Target, thiamine monophosphate synthase from Nitratifractor (possibly one domain of it): MILYAITDPSILSFETLSSDLHRIKARGASMILYRDKKTAEYEKRAERFVEAAKEAGFGKIILHNTPQLALRLGAWGVHCSSDAYGLISEGKRLGLKTVASTHSLEEIKKAEEAGADMVTLSPLFVSPGKGKPLGEKGFTRIVQEAKVPMIALGGITDKEKIRRAMSCGASGIASIRYFA

Starting design, a 66-residue minibinder: SEIERRLREALEKILGNPGLSPAEKDNAMTETYAEVYRQIPPDDDEAKAKARKVVLEFFKELKAAQ

Modelled complex:
Amino acid sequence: MILYAITDPSILSFETLSSDLHRIKARGASMILYRDKKTAEYEKRAERFVEAAKEAGFGKIILHNTPQLALRLGAWGVHCSSDAYGLISEGKRLGLKTVASTHSLEEIKKAEEAGADMVTLSPLFVSPGKGKPLGEKGFTRIVQEAKVPMIALGGITDKEKIRRAMSCGASGIASIRYFA
Amino acid sequence: SEIERRLREALEKILGNPGLSPAEKDNAMTETYAEVYRQIPPDDDEAKAKARKVVLEFFKELKAAQ
């Protein structure tokens, strides 16, 4: 089962970077993403993030939408947003593992065609500001059509929701708040 | 291996080229690695791991020289 920590400023601070990463690791995260859509200093912070995450014992460290930076910093992979699937093929060309954000079967098929190694599918559960959730029935139907591992995302805040996501056929879960 | 040796030779020429800026060296090393990686059989995980280890060594050397 994949346990994928998605970090952002709500659960990770560069003033407490090492302790935040150790906490996230202790919560059972096996994969970790540095994501910060608002920073003007992503590259400098990504360098610090990758170094600190390796020190905390993470092997599967992922950067957001930056395949060349991910290669240069020795990250394990790149996570490509749904409006940037061209970066999937670039990540593959550079020998990186590729995760694609998806919200529908149509996006999953596009991500698979581009060569994504796995996808996140969101939102499974209610997530404020994220629109209508897929729900367990909708998620289960989509999982049956996918050819790559599917990571459930959206509203997964406790072990009960992890169990429900896995019952839908997910290969793992991704969360921000579960790893807080 | 022959792939590892080829990659090292190419990256050494890039790193040692005084006509290239650090950014130009970074880009040239990335493209050289990508070309070599494309030639590795998809199921040869050992060769992939070796090629990646080599290019990361050179990125570290490039950073240290700055």
């Amino acid at each position: 089962m994949i346990l994928y920590a998605i970090t952002d400023p709500s659960i990770l601070s560069f003033e407490t970077l090492s302790s935040d990463l150790h906490r996230i690791k202790a919560r059972g995260a096996s994969m970790i993403l540095y994501r910060d859509k608002k920073t003007a200093e992503y590259e400098k912070r990504a360098e610090r993030f990758v170094e600190a995450a390796k020190e905390a014992g993470f092997g599967k460290i992922i950067l957001h939408n930056t395949p060349q930076l991910a290669l240069r910093l020795g990250a394990w992979g790149v996570h490509c947003s749904s409006d940037a699937y061209g970066l999937i093929s670039e990540g593959k060309r550079l020998g990186l593992k590729t995760v694609a954000s998806t919200h529908s079967l149509e996006e999953i098929k596009k991500a698979e065609e581009a060569g994504a190694d796995m996808v996140t599918l969101s939102p499974l559960f209610v997530s404020p500001g994220k629109g209508k959730p897929l729900g367990e029935k909708g998620f289960t139907r989509i999982v049956q059509e996918a050819k790559v591992p599917m990571i459930a995302l959206g509203g997964i805040t406790d072990k009960e929701k992890i169990r429900r996501a896995m019952s839908c056929g997910a290969s793992g879960i991704a969360s921000i708040r579960y790893f807080a | 291996s022959e792939i590892e040796r080829r990659l090292r030779e190419a990256l050494e020429k890039i790193l040692g080229n005084p006509g290239l800026s650090p950014a130009e060296k970074d880009n040239a090393m990335t493209e050289t690695y990508a070309e070599v990686y494309r030639q590795i059989p998809p199921d040869d995980d050992e060769a992939k791991a070796k090629a990646r280890k080599v290019v990361l060594e050179f990125f570290k050397e490039l950073k240290a020289a700055q």

The target site combines helical residues E47, Q68, L71, R72, E90, K92, R93 and L94 with loop residues G74, A75, W76, G95 and L96. The binder meets it with helices 2 and 3, and every mutation is in the binder. All structures and outcomes here are computed, and none is confirmed by experiment.

## Round 1

What happens with A34→G in helix 2 and R52→Q in helix 3?

Prediction: The modelled interface deteriorates. Binder A34 packs on target R93, whereas glycine only grazes R93 and L94. Binder R52 hydrogen-bonds to the backbone of target A75, which the shorter glutamine hardly reaches. Binder T30 gains packing on target Q68, but binder E31 loses its salt bridge to target R93. Either mutation could be responsible, and neither is kept.

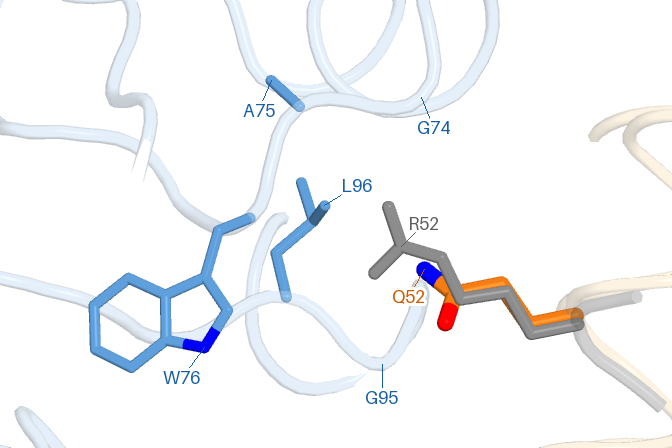
R52→Q near target G74, A75 and W76, with the old side chain gray, the new one orange and target residues blue. Each close-up shows one of several predicted models, with close polar atoms joined by dashes; a bond that most other predictions lack is treated as absent in the text.

## Round 2

How does T30→Y in helix 2 fare?

Prediction: It underperforms in silico and is dropped. Threonine only brushes target L71 and L94. Tyrosine packs on target Q68 and L71 and hydrogen-bonds to R72 and the Q68 backbone, while binder D26 loses its salt bridge to target R72. The ring may disturb its neighbours, but the contacts do not clearly explain the decline.

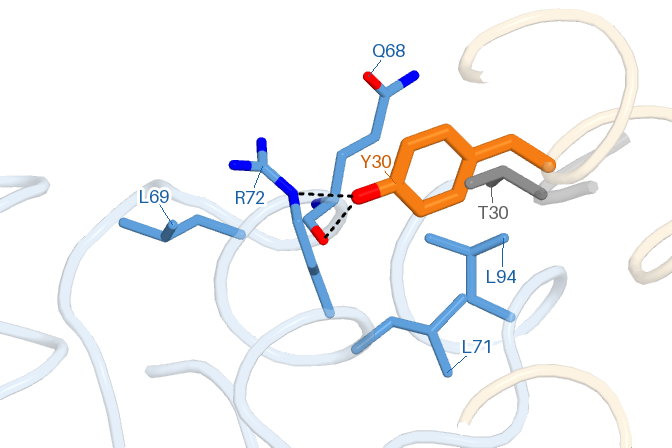
T30→Y with target Q68, L71, R72 and L94.

## Round 3

What follows from R52→H and L56→H, both in helix 3?

Prediction: The modelled interface deteriorates sharply, and no reliable binding arrangement emerges. In the working design, R52 bonds to the target A75 backbone and L56 rests on target G74. Histidine may be too short for the first role and too polar for the second. Both mutations are discarded.

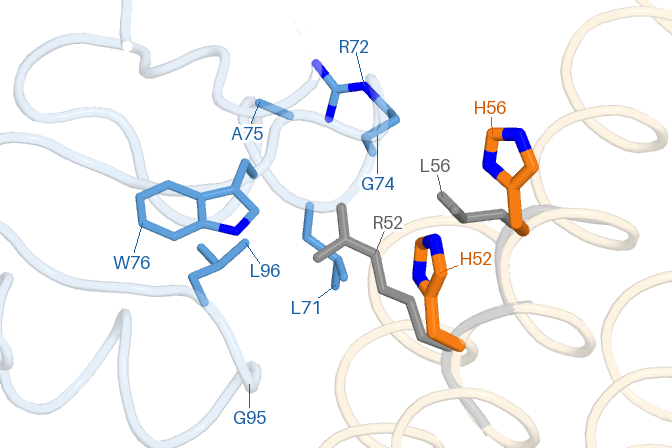
R52→H and L56→H overlaid on the working design's pose, near target G74, A75 and W76.

## Round 4

How do Y33→F and A34→G in helix 2 compare with the working design?

Prediction: The pair underperforms badly in silico, with its position on the target uncertain, and is dropped. Binder Y33 packs on target L71 and L94 and hydrogen-bonds to the L94 backbone. Phenylalanine keeps the ring but lacks the hydroxyl. Glycine removes the methyl group touching target R93 and tends to loosen helices, so both changes may contribute.

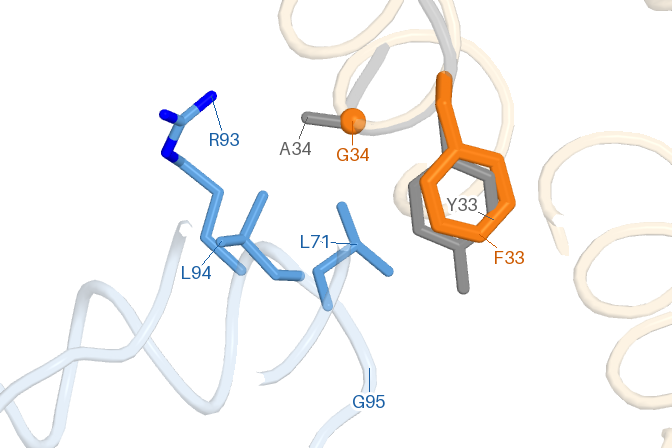
Y33→F and A34→G overlaid on the working design's pose, with target L71, R93 and L94.

## Round 5

What is the effect of D26→L in helix 2 with R52→L in helix 3?

Prediction: A large deterioration leaves no dependable model of the complex. Leucine can reproduce neither the salt bridge from binder D26 to target R72 nor the hydrogen bond from binder R52 to the target A75 backbone. This round cannot tell which matters, and neither mutation stays.

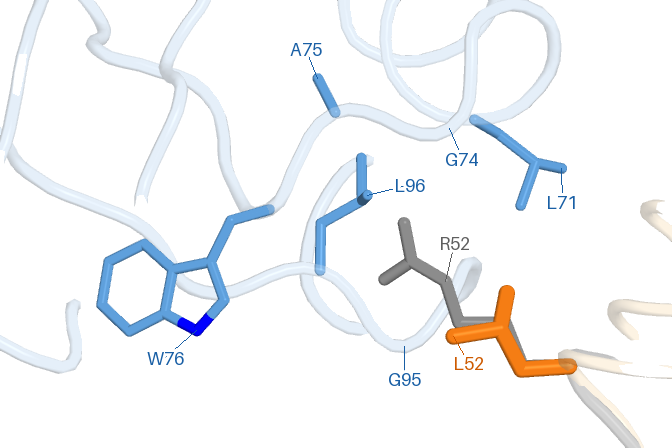
R52→L overlaid on the working design's pose, near target G74, A75 and W76.

## Round 6

What do M29→L in helix 2 and K50→R in helix 3 do?

Prediction: The modelled interface improves, and both enter the working design. Neither position touches the target consistently before or after, so contacts offer no explanation. These conservative swaps might steady the binder's own fold, though their effects cannot be separated.

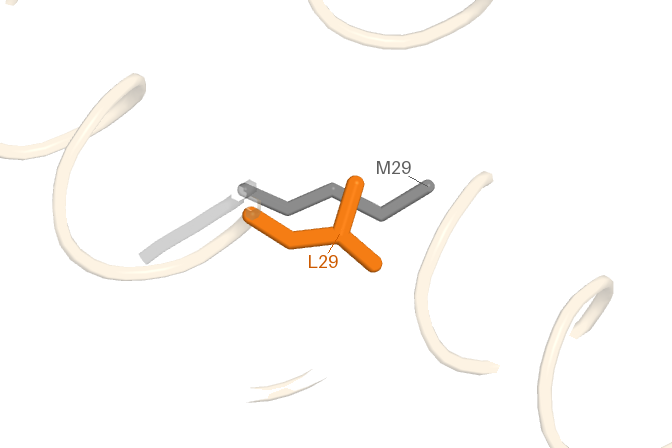
M29→L, with no target residue close enough to draw.

## Round 7

What comes of A34→Q in helix 2 and L56→M in helix 3?

Prediction: The variant underperforms by a wide margin in silico and is set aside. Glutamine extends the packing at 34 from target R93 to L94, and methionine reaches target R72 as well as G74. Binder R52 gains a hydrogen bond to the target A70 backbone, but binder E31 loses its salt bridge to target R93. The longer side chains may nudge the helices out of their close fit.

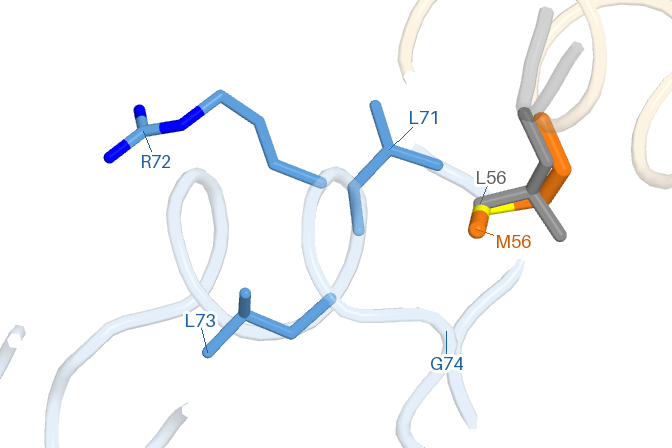
L56→M with target L71, R72, L73 and G74.

## Round 8

How does the interface respond to N27→L and Y37→W in helix 2?

Prediction: It deteriorates greatly in the model, so neither is retained. Binder N27 has a faint contact with target Q68 that leucine does not maintain. Tryptophan packs on target G95 as tyrosine does, but binder Y33 loses its hydrogen bond to the target L94 backbone. The larger ring, one turn from Y33, may displace it, although N27→L could also contribute.

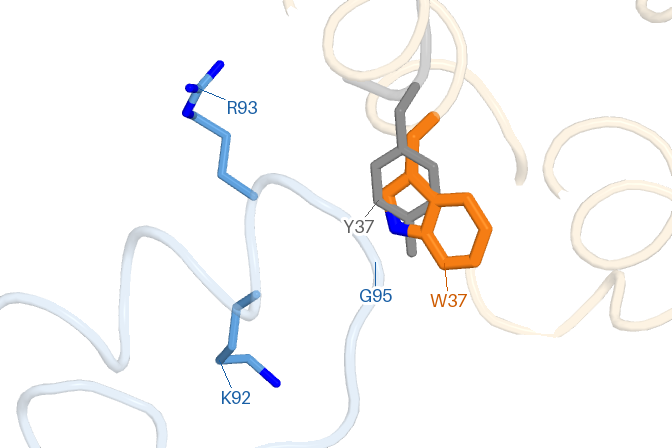
Y37→W with target K92, R93 and G95.

## Round 9

What happens with D26→I in helix 2?

Prediction: It outperforms the working design in silico and is carried forward. Aspartate both packs on target R72 and forms a salt bridge with it; isoleucine keeps only the packing. Arginine has a nonpolar stalk beneath its charged tip, and covering that stalk may be worth more here than pairing charges. This also suggests that R52→L is the likelier problem in round 5, though leucine at 26 is never tested alone.

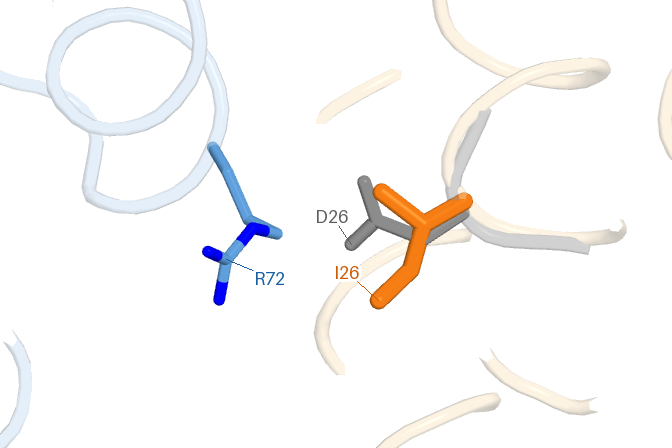
D26→I beside target R72.

## Round 10

How does I26→E in helix 2 fare?

Prediction: The modelled interface deteriorates steeply, and isoleucine stays. Glutamate packs on target R72 as isoleucine does and restores the salt bridge. With both acidic residues now trailing isoleucine, a plausible reading is that this charge pair does not repay the cost of drawing its partners out of water.

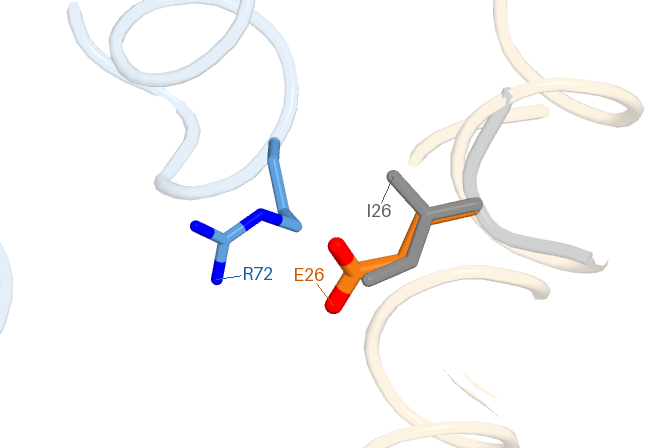
I26→E beside target R72.

## Round 11

What results from Y33→H in helix 2 and F59→M in helix 3?

Prediction: The pair falls far behind in silico, yields no trustworthy placement and is dropped. Both original rings lie against target L71, with Y33 also touching target L94 and F59 touching target R72. A smaller, polar histidine and a flexible methionine probably cover this patch less well, and histidine may not reach the L94 backbone.

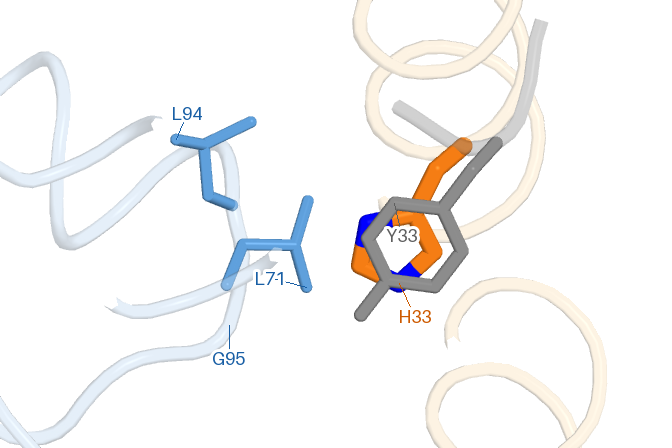
Y33→H with target L71, L94 and G95.

## Round 12

What do L56→W and F59→Y in helix 3 bring?

Prediction: They bring a large deterioration in the modelled interface and are not kept. Tyrosine preserves phenylalanine's packing on target L71 and R72, whereas tryptophan packs on target L73 instead of G74. Tryptophan may be too bulky for leucine's place against the loop, but a cost from the added hydroxyl at 59 cannot be excluded.

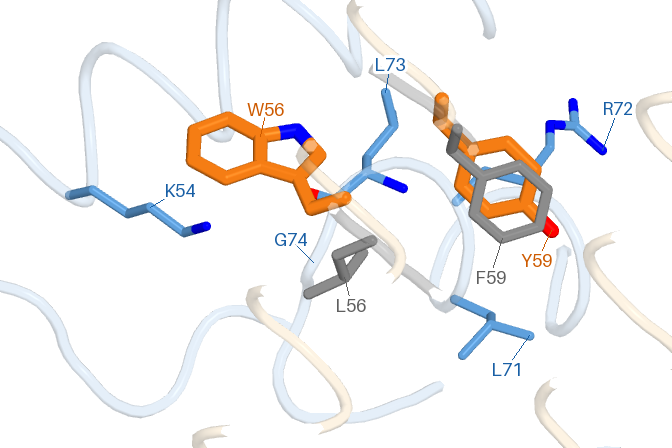
L56→W and F59→Y with target L71, R72, L73 and G74.

## Round 13

How do R52→L and L56→I in helix 3 perform?

Prediction: They underperform severely in silico, with no settled arrangement on the target, and are discarded. Leucine at 52 has no side-chain donor for the target A75 backbone. Isoleucine at 56 branches closer to the main chain than leucine and may sit differently on target G74. Every replacement of R52 accompanies a decline, though always alongside another mutation.

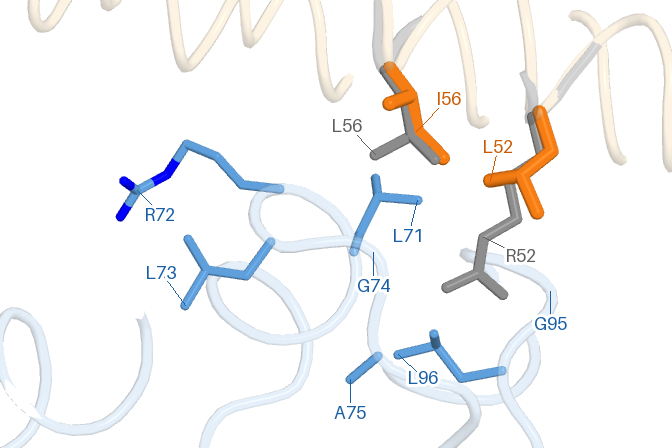
R52→L and L56→I overlaid on the working design's pose, near target G74 and A75.

## Round 14

What is the effect of R38→A in helix 2 and A65→R in helix 3?

Prediction: The variant outperforms the working design in silico and replaces it. Neither position makes a lasting target contact in either form, but binder R52 gains a hydrogen bond to the target G74 backbone. That firmer hold on the loop may account for the gain, although how either mutation produces it is unclear.

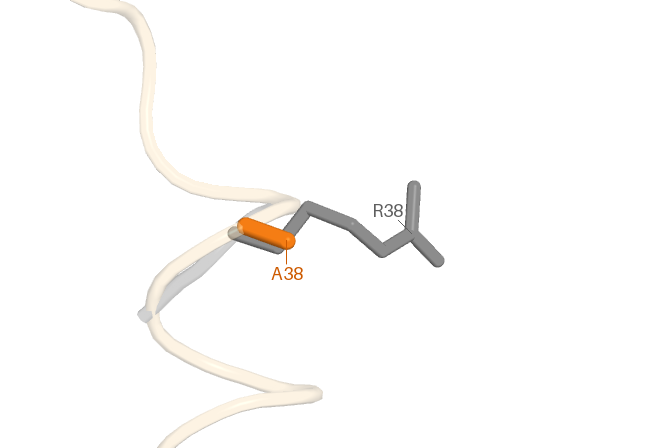
R38→A, with no target residue close enough to draw.

## Round 15

What follows from E31→I in helix 2 and L56→P in helix 3?

Prediction: The modelled interface deteriorates drastically, the binder's placement becomes uncertain, and neither mutation is kept. Isoleucine removes the like-charge encounter between binder E31 and target E90, but also the salt bridge to target R93. Proline replaces the leucine resting on target G74 and, lacking a backbone NH, may kink helix 3.

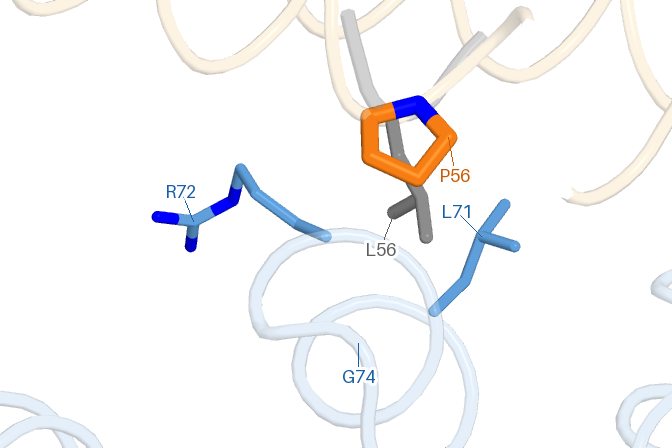
L56→P overlaid on the working design's pose, with target L71, R72 and G74.

## What the predictions favor

The best design is the working design from round 14: SEIERRLREALEKILGNPGLSPAEKINALTETYAEVYAQIPPDDDEAKARARKVVLEFFKELKARQ

It carries D26→I, M29→L, R38→A, K50→R and A65→R. Its interface is confidently modelled, and it far outperforms the start in silico.

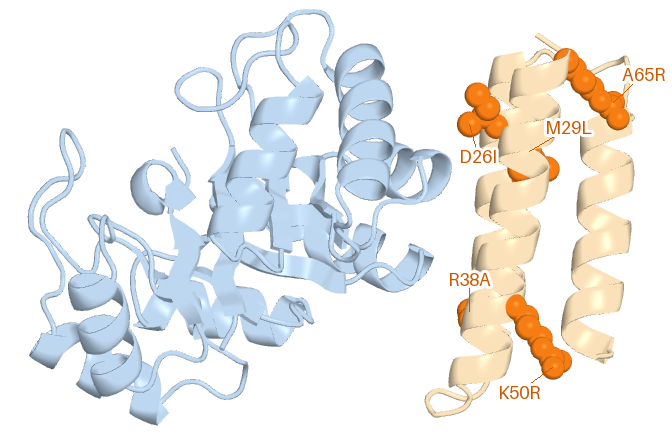
The final complex, with the target pale blue, the binder pale orange and side chains that differ from the start as orange spheres.

The predictions favor aromatic rings, binder Y33 and F59, over target L71, with the tyrosine also hydrogen-bonding to the target L94 backbone. Along the target loops, they favor a long donor, binder R52, for the backbone of G74 and A75, with binder L56 on G74 and Y37 on G95. Small binder A34 suits target R93. Binder E31 pairs with that arginine despite nearby target E90, and binder K63, never varied, pairs with target E47. These preferences rest on retained contacts and paired mutations, so individual contributions remain uncertain.

The clearest single-position evidence favors nonpolar isoleucine at binder position 26 against target R72. Changes away from the contact surface can also help. The predictions argue against acids at 26, tyrosine at 30, and combinations that remove the R52 hydrogen bonds, alter the rings or reshape 34 and 56. On this target, extra contacts alone do not ensure a better modelled interface.